Q: The target here belongs to the phosphoglycerate mutase family, from Peronosporaceae, and the sequence may be one domain of a larger protein. The binder is a nanobody. What part of the target is in play?

Target sequence: MAPHRQHSSQFQLQLDLINDSENKPRTIAQQLPPLSDGCSRLYLCRHGQTDYNMQRKLQGRGVNMPLNAEGVEQAKYLAKAMKDVPLSAIYSSSLKRAFQTADTVAQLHPKIEVQPFQEVEEMNFGQLEGHSMEMHEDQIHTMFKRWKQGEHNAAWPGGESPIDVVKRGVKKITELVSNTPPKEQVLMVTHGRFNKIVLAQMLHGELTHMTEIDQNNTCVNVIDFDHTTQTYRAMALNNMNHLPGPPSV

Starting binder sequence: QVQLQESGGGLVQAGGSLRLSCAASGSILIGMNLGWYRQAPGKEREFVAGITLLGITNYADSVKGRFTISRDNDTVYLQMNSLKPEDTAVYYCAARAPALGWGIEDVNYWGQGTQVTVSS

Predicted structure:
Amino acid sequence: MAPHRQHSSQFQLQLDLINDSENKPRTIAQQLPPLSDGCSRLYLCRHGQTDYNMQRKLQGRGVNMPLNAEGVEQAKYLAKAMKDVPLSAIYSSSLKRAFQTADTVAQLHPKIEVQPFQEVEEMNFGQLEGHSMEMHEDQIHTMFKRWKQGEHNAAWPGGESPIDVVKRGVKKITELVSNTPPKEQVLMVTHGRFNKIVLAQMLHGELTHMTEIDQNNTCVNVIDFDHTTQTYRAMALNNMNHLPGPPSV
Amino acid sequence: QVQLQESGGGLVQAGGSLRLSCAASGSILIGMNLGWYRQAPGKEREFVAGITLLGITNYADSVKGRFTISRDNDTVYLQMNSLKPEDTAVYYCAARAPALGWGIEDVNYWGQGTQVTVSS
């Protein structure tokens, strides 16, 4: 039984939080059950907004845009939500937008420096990097259709496939989490396409449904790792309760 | 398309050894935990041994100390020593998501199976 196979798990969690309080924002720690003995907790987040997100430009491994003004504000809300979590480490993709988001959280955890990793960078869109989606609409549609049909080794020209992202991302995440002592909690800031891919593979073992997990800017996915069974459990997906009002992206 | 192919099965006398291997077409085993299961005639398929992405192993009590699972990037192996007639079964290679346990219902991909027969 996979605990997150229900497509509405994120919605159910948000309903529970609305019923608990009219006063927002609440810290993420107040929204979750306590971490079980023998478990480590990973907060896997997507970076804040960039201008390329607003401009609908392909922003993968080959693009190093900083956060825009809204992205900076989103990162501040994320940092506030994480301030009372006893983080033992903060990781990020080495791309600027992810590092800036993680560093904003680290400002409220004064003894932690962000550790960046290339292995958790966004998918490489290859020759399409930096171009508007409209410029390549037919090619993008064809590729997504191939992936939905199970062709997960199909790669962008000069870029990566979903399997390429699994290869580097799932291994790096499992290494970092399994090396996190029980009862400890860590944060990692990564990317939208990256998170959809690695969560689908880690939680379901297949990628045809990778788009079913929404990944809004500064969303938080909470994954507990049980050191005894060597298994993972999603405690929250695409949590955005730290943001004021409806999500902008 | 996922294809797992076992090799190394055969006939062996009790007390003997066999080494099974399983390879996947493409890169399917990347990002997966890997295992071996077996099914004797008239019985349900059962877990034998598993190994995680990071090399952490788990064994059924009936094979502990006699069987060793190991992995290379795209290949998983089962070294079977001190074989007994009750080890006779079809052995299946399996791959599963890291989040899932070792139950049969948790396996994402199965191999074709290879026969192991241990004579008395």

A: The site combines two helical stretches of the target, Ile163 to Ser178 and Gln201 to His204, with strand residues Phe225 and Gln230 to Tyr232. Loop residues Gly150, Gly205, Glu206, Thr228 and Thr229 complete it. It is mixed ground: greasy side chains such as Val170, positive ones such as Lys167 and Lys171, and many polar groups. Both the structures and the verdicts on binding come from computation, so each is a prediction and not a measurement. Residues are numbered sequentially along each chain. The starting binder has no reliable modelled placement on the target, and it serves as the first template.

Q: Trial 1 makes three mutations in the binder's first loop, CDR1: Ser27 to Ala, Ile30 to Trp and Gly31 to Pro. What happens?

A: None of the three old residues has a dependable contact, because the template itself has no settled pose. The trio is expected to hurt binding, and the template stays. The new residues have no trustworthy contacts either, so the models don't explain the drop. Proline does stiffen a backbone where glycine leaves it free, but that is only general chemistry.

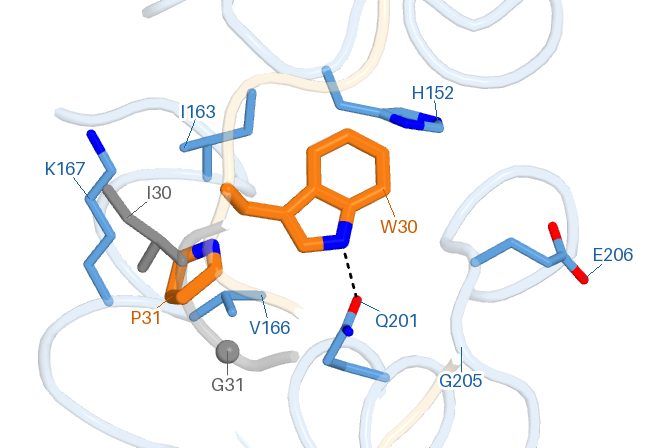
Close-up of Ile30 to Trp and Gly31 to Pro, old side chains gray and new ones orange, near target residues (blue) including Lys167, Gln201 and Gly205. Each close-up shows one of several predicted models, with close polar atoms joined by dashes; the text follows the consensus of the predictions, so the two can differ.

Q: Trial 2 is a single mutation in CDR3, the third loop: Pro98 to Leu. How does it fare?

A: Pro98 has no reliable contact to lose. Predicted affinity rises by a large margin, and the Leu98 design becomes the template. Leu98 now forms backbone-to-backbone hydrogen bonds with target Met202 and Tyr232, and its side chain rests against both. A likely reason is that proline lacks the backbone N-H other residues have, while leucine restores it and adds a flexible greasy side chain.

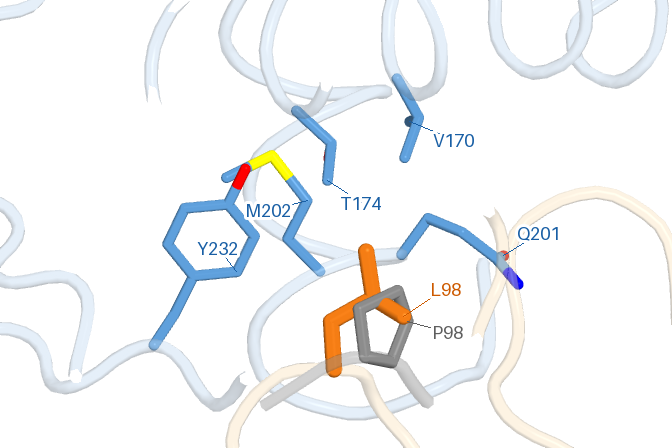
Close-up of Pro98 to Leu beside target residues Met202 and Tyr232.

Q: Trial 3 alters CDR3 twice, Ala99 to Leu and Tyr109 to Arg. What do they replace, and what follows?

A: Ala99 shares a backbone-to-backbone hydrogen bond with target Met202 and sits against Leu203 and Tyr232. The Tyr109 side chain hydrogen bonds to the backbone of target Gly205. The pair is predicted to diminish binding severely, so the template holds. The model no longer finds a dependable placement. Leucine is much bulkier than alanine, which may crowd a close contact, but the two mutations can't be separated.

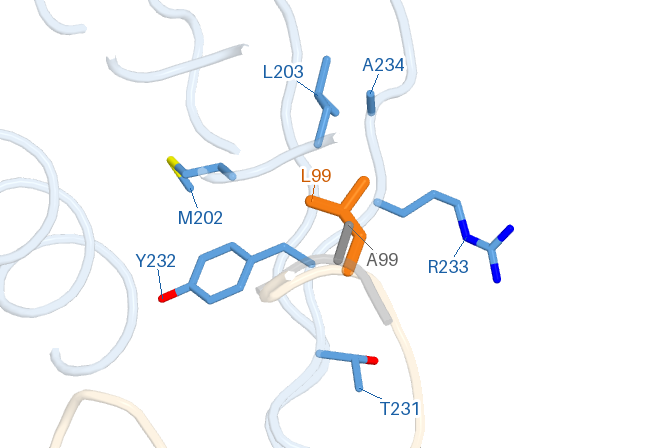
Close-up of Ala99 to Leu near target residues Met202, Leu203 and Tyr232.

Q: Trial 4 returns to CDR1 with Gly26 to Leu, Ile28 to Thr and Ile30 to Leu. What changes?

A: Gly26 hydrogen bonds through its own backbone to target Asn153, Ile28 grazes Gln201 and Gly205, and Ile30 lies against Lys167. With all three replaced, the design is expected to be a weaker binder, and the template is kept. Leu30 still covers Lys167 and gains a backbone hydrogen bond to Gln201, while Thr28 only brushes Ile163 and Gln201. Leu26 has no lasting contact, so the lost Asn153 bond may contribute to the decline.

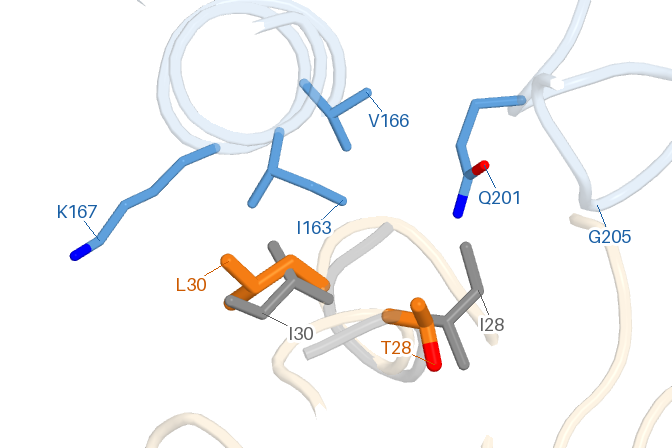
Close-up of Ile28 to Thr and Ile30 to Leu near target residues Ile163, Lys167 and Gln201.

Q: Trial 5 spreads over all three loops: Asn33 to Glu in CDR1, Thr52 to Lys in CDR2 and Tyr109 to Asn in CDR3. What is at stake?

A: Asn33 skims target Gln230, Thr52 sits against that same residue, and the Tyr109 side chain bonds to the backbone of Gly205. Predicted affinity falls steeply, and the template survives. No trustworthy contacts remain for the new residues. Two of the mutations place charged side chains beside the neutral Gln230, and the third removes an aromatic ring; any of these could matter, and the trial doesn't say which.

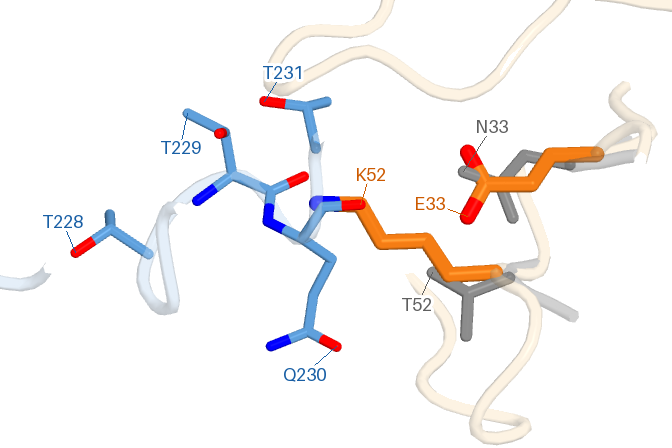
Close-up of Asn33 to Glu and Thr52 to Lys, laid onto the earlier design's pose, near target residues Thr228 and Gln230.

Q: Trial 6 makes two CDR3 mutations, Arg96 to Ile and Ala99 to Ser. Where do they land?

A: Arg96 makes only glancing contact with target Thr229 and Thr231. Ala99 has the Met202 backbone bond and touches Leu203 and Tyr232. Together the mutations are predicted to boost binding, and both are carried into a new template. Ser99 keeps the Met202 bond, stays against Leu203 and adds a side-chain hydrogen bond to the Leu203 backbone, though it gives up Tyr232. Ile96 has no steady contact, while Leu53 in CDR2 now meets Thr174. Serine's small hydroxyl plausibly helps, but Ile96 can't be ruled in or out.

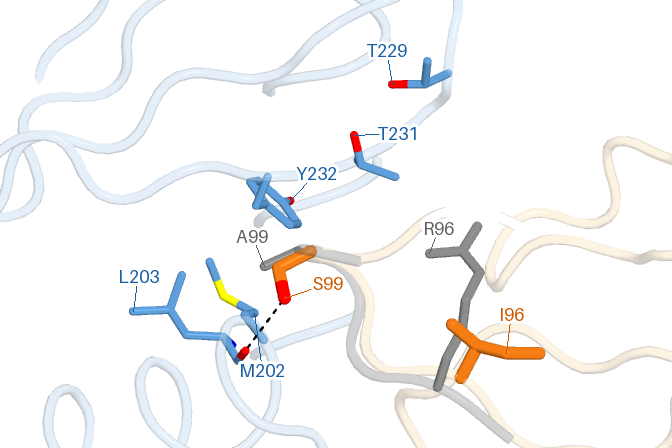
Close-up of Arg96 to Ile and Ala99 to Ser near target residues Met202, Leu203 and Thr229.

Q: Trial 7 tests one CDR3 mutation, Gly101 to Leu. Does the extra side chain matter?

A: Gly101 has no steady contact with the target. The mutation is expected to hurt badly, and the template is unchanged. Leu101 does gain a contact, lying against target Thr229, so the contacts alone don't explain the loss. One possibility is that this stretch of loop needs glycine's flexibility.

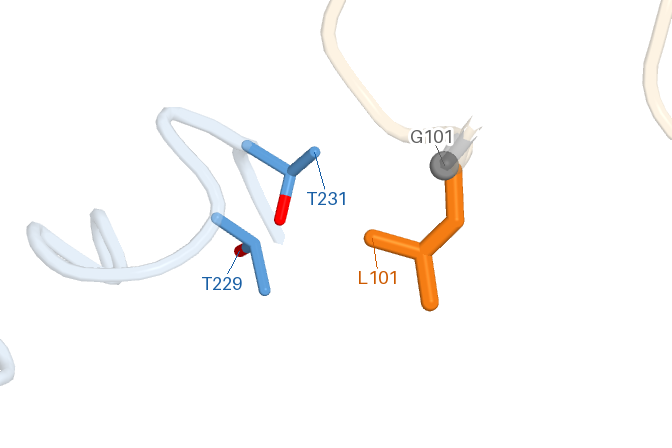
Close-up of Gly101 to Leu near target residues Thr229 and Thr231.

Q: Trial 8 combines Thr52 to Ser and Leu53 to His in CDR2 with Ala97 to Ile in CDR3. What were those residues doing?

A: Thr52 rests on target Gln230, Leu53 covers Val170 and Thr174, and Ala97 sits against His204. The triple mutant is expected to be a far weaker binder, so the template remains. Its placement is no longer dependable. Swapping greasy Leu53 for the more polar histidine beside Val170 is a reasonable suspect, though the other two changes could share the blame.

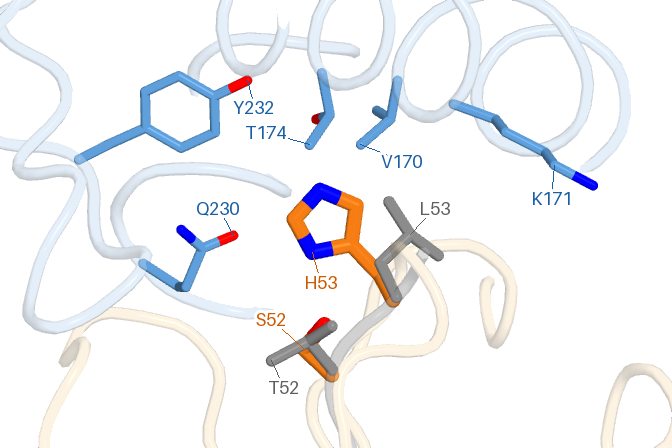
Close-up of Thr52 to Ser and Leu53 to His, laid onto the earlier design's pose, near target residues Val170, Thr174 and Gln230.

Q: Trial 9 has Ile56 to Arg in CDR2, plus Ala97 to Gly and Leu100 to Phe in CDR3. What do the contacts show?

A: Ile56 lies over target Gln230, Ala97 touches His204, and Leu100 just reaches Thr231. The set is predicted to diminish binding, and the template stands. Yet several contacts appear: the Arg56 side chain bonds to the backbone of His227 and Thr228 while still covering Gln230, Phe100 meets His204, Thr52 bonds to Gln230, and Asn108 reaches Arg5. Against that, Gly97 only skims Gly205, and Leu98 loses its backbone bond with Met202. That lost bond may outweigh the gains.

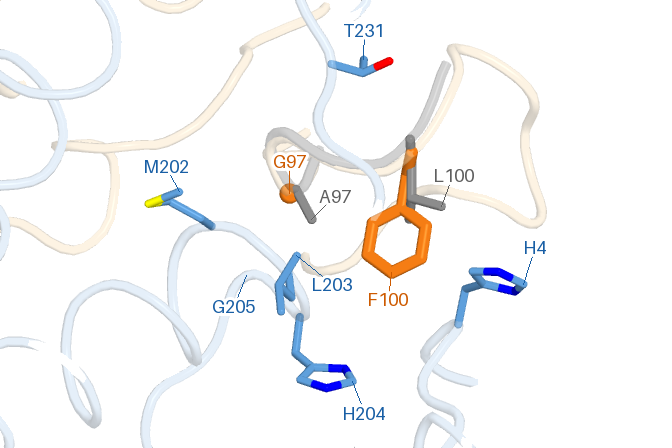
Close-up of Ala97 to Gly and Leu100 to Phe near target residues His204, Gly205 and Thr231.

Q: Trial 10 pairs Leu53 to Lys in CDR2 with Leu100 to Gln in CDR3. What is the effect?

A: Leu53 covers target Val170 and Thr174, whereas Leu100 has only a slight touch on Thr231. Predicted affinity drops sharply, and the template is retained. The pose becomes unreliable. Lysine brings a positive charge to a greasy spot that also lies near the target's own Lys171, which may be unfavorable, but Gln100 changes at the same time.

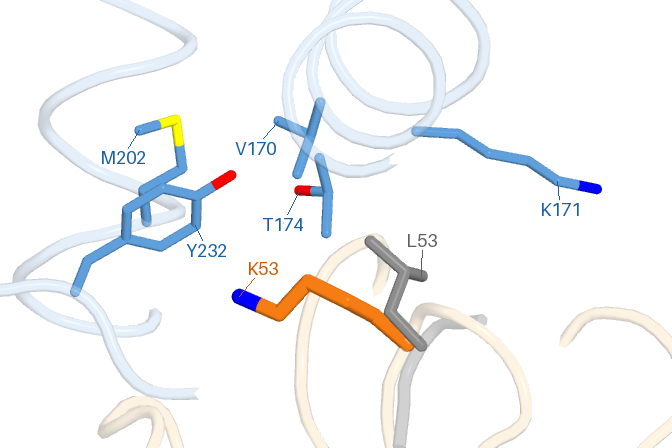
Close-up of Leu53 to Lys, laid onto the earlier design's pose, near target residues Val170, Lys171 and Thr174.

Q: Trial 11 is one CDR1 mutation, Gly26 to Trp. Can a large aromatic residue work there?

A: Gly26 lightly touches target Asn153 and Ile163. The tryptophan is expected to hurt binding greatly, leaving the template as it was. Trp26 keeps only a light touch on Asn153, and nearby Gly31 loses its backbone hydrogen bond to Gln201. The likely reason is size: the bulk seems to disturb the loop without earning a firm contact.

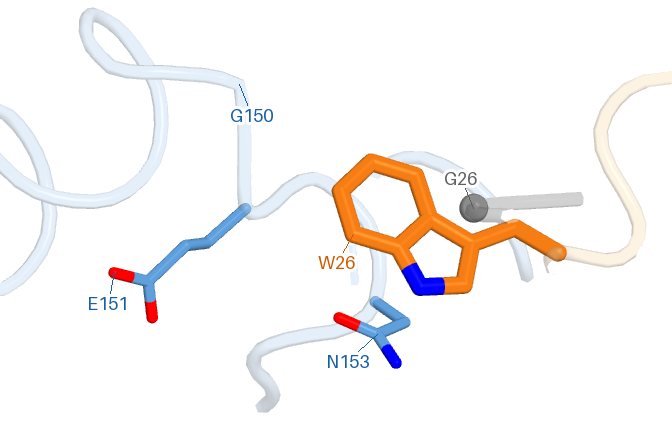
Close-up of Gly26 to Trp near target residues Gly150, Glu151 and Asn153.

Q: Trial 12 joins Ser27 to Glu and Ile28 to Val in CDR1 with Leu98 to Ile in CDR3. Are these mild changes?

A: Ser27 and Ile28 make only faint contacts, with target Asn153 and Ile163 and with Gln201 and Gly205 respectively. Leu98 holds Met202 and Tyr232 through backbone bonds and its side chain. The combination is predicted to be much the weaker binder, and the template persists. No dependable contacts are left. Isoleucine is as greasy as leucine, so greasiness alone can't account for the result; its different shape or the new charge at Glu27 might.

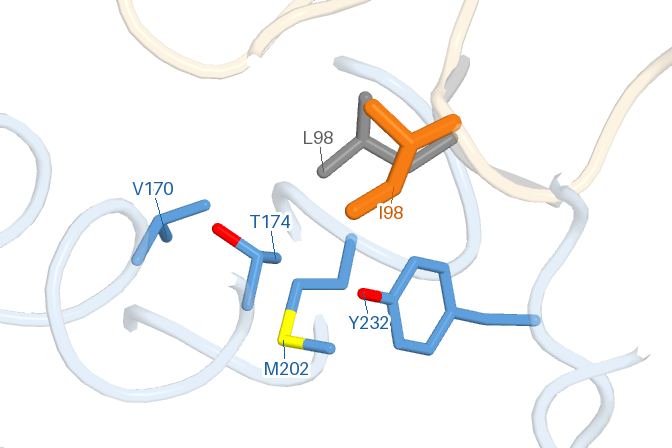
Close-up of Leu98 to Ile near target residues Val170, Met202 and Tyr232.

Q: Trial 13 changes Gly31 to Asp in CDR1 and Leu98 to Asn in CDR3. What do they disturb?

A: Gly31 bonds through its backbone to target Gln201, and Leu98 makes its paired backbone bonds and greasy contacts with Met202 and Tyr232. Binding is expected to suffer heavily, and the template is kept. The modelled placement is lost. Asparagine is polar and shorter than leucine, a poor match for Met202, though Asp31 may also contribute.

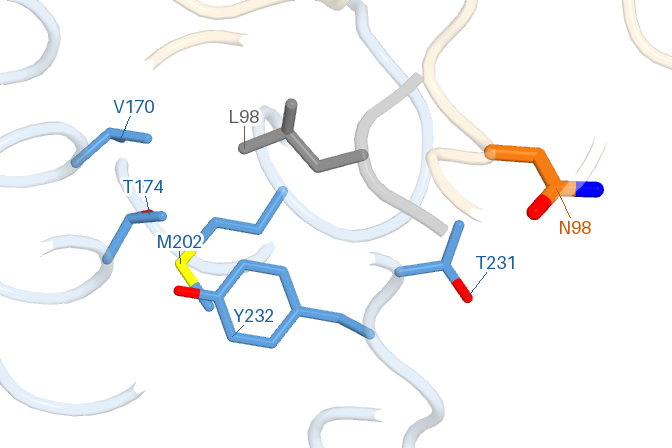
Close-up of Leu98 to Asn, laid onto the earlier design's pose, near target residues Met202 and Tyr232.

Q: Trial 14 touches each loop once: Met32 to Tyr in CDR1, Ile56 to Lys in CDR2 and Leu100 to Arg in CDR3. How does the interface respond?

A: Met32 sits against target Gly205, Ile56 against Gln230, and Leu100 grazes Thr231. The trio is predicted to boost binding, and all three mutations enter the new template. Tyr32 lies against Gln201 and Gly205, and its side chain bonds to the Gly205 backbone. Lys56 covers Thr228 and Gln230, while Arg100 makes light contact with Leu203, His204 and Thr231. Elsewhere, Gln1 gains a backbone-to-backbone bond with Gly150, Thr52 bonds to Gln230, and Ile28 replaces Ile30 against Lys167; Leu53 leaves Val170 and Leu54 leaves Glu175. Tyrosine's ring and hydroxyl offer a plausible reason, but the three gains aren't separable.

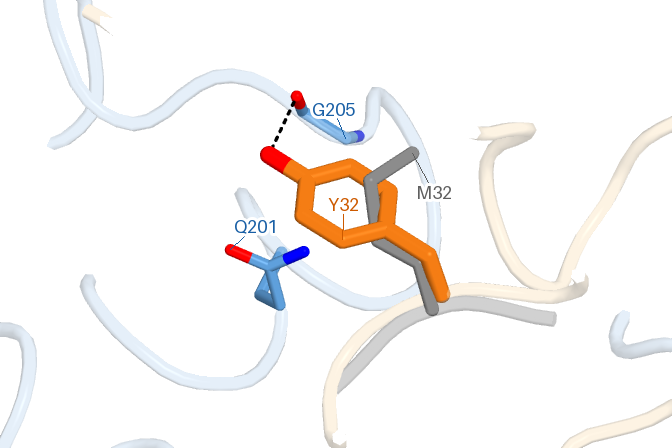
Close-up of Met32 to Tyr near target residues Gln201 and Gly205.

Q: Trial 15 sets Gly31 to Arg and Tyr32 to Asp in CDR1, and Leu54 to Gln in CDR2. What do the old residues contribute?

A: Gly31 supplies the backbone bond to target Gln201, Tyr32 covers Gln201 and Gly205 and bonds to the latter's backbone, and Leu54 rests on Thr174 and Gln230. Predicted affinity falls a long way, and the template stays in place. The new side chains have no reliable contacts. Aspartate lacks tyrosine's ring, so losing that surface may be part of the cause, alongside the other two changes.

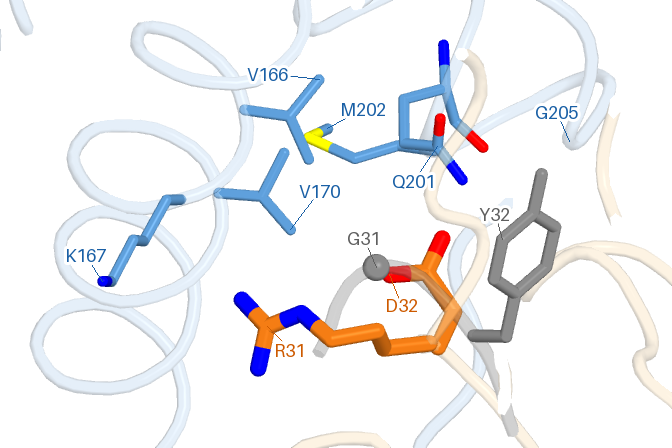
Close-up of Gly31 to Arg and Tyr32 to Asp, laid onto the earlier design's pose, near target residues Lys167, Gln201 and Gly205.

Q: Trial 16 brings Gly31 to Ser in CDR1 together with Ala97 to Asp and Leu98 to His in CDR3. What comes of it?

A: Gly31 bonds to target Gln201 through its backbone, Ala97 lies against His204, and Leu98 grips Met202 and Tyr232. The triple mutant is expected to be a much weaker binder, so the template doesn't change. Its pose is not dependable. Histidine is more polar than leucine and suits Met202 less well, a probable factor, though Asp97 and Ser31 changed too.

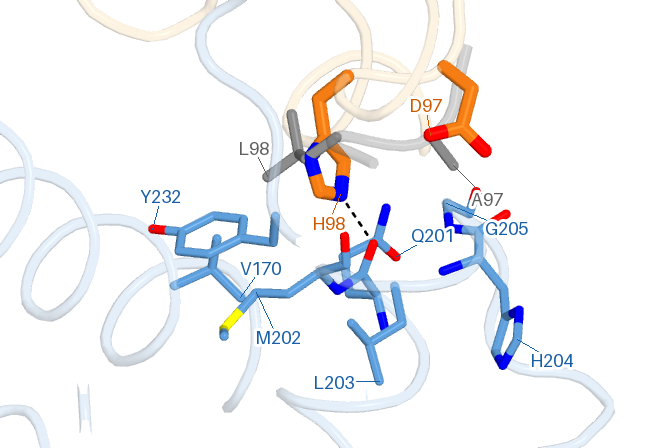
Close-up of Ala97 to Asp and Leu98 to His near target residues Met202, His204 and Tyr232.

Q: Which design stands as the overall best?

A: It is the trial 14 design, carrying Pro98 to Leu, Arg96 to Ile, Ala99 to Ser, Met32 to Tyr, Ile56 to Lys and Leu100 to Arg. It is predicted to bind far better than the start, with a confident modelled interface. Whether it binds in reality is unknown.

Final binder sequence: QVQLQESGGGLVQAGGSLRLSCAASGSILIGYNLGWYRQAPGKEREFVAGITLLGKTNYADSVKGRFTISRDNDTVYLQMNSLKPEDTAVYYCAAIALSRGWGIEDVNYWGQGTQVTVSS

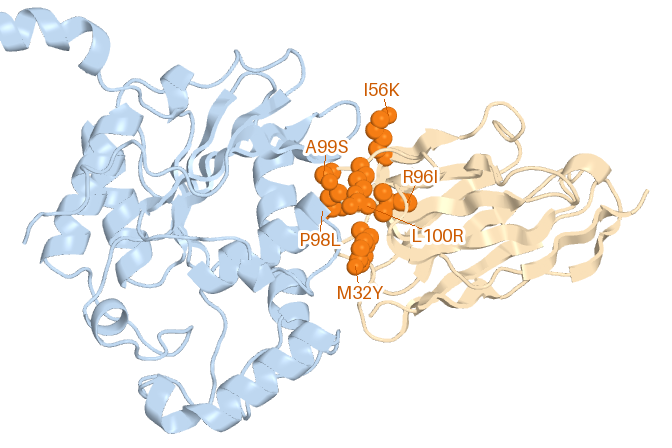
The whole final complex, with the target pale blue, the binder pale orange, and the side chains that differ from the start shown as orange spheres.

Q: What, then, does this target want from a binder?

A: The predictions favor a CDR3 anchored by Leu98, whose backbone pairs with target Met202 and Tyr232 while its greasy side chain covers them. The gain from proline to leucine is isolated; isoleucine, asparagine and histidine all fared poorly, but always with other mutations. Next to it, a small residue looks best at 99, with serine able to add a bond to Leu203. Small Ala97 against His204 and aromatic Tyr109 near Gly205 and Glu206 also look worth keeping, since every combination replacing them lost.

In CDR1, the predictions favor Tyr32 against Gln201 and Gly205, and glycine at 26 and 31. Trp26 hurt on its own, while the evidence at 31 comes only from combinations. In CDR2, greasy Leu53 and Leu54 suit Thr174, and Thr52 suits Gln230. Lys56 belongs to a winning trio and Arg56 to a losing one, so positive charge there is no guarantee.

What to avoid is bulk at Gly26 or Gly101, where single mutations are predicted to do great harm, and, more tentatively, polar or charged replacements for Leu53 and Leu98. New contacts alone are not enough: Leu101 gained one and still fared far worse.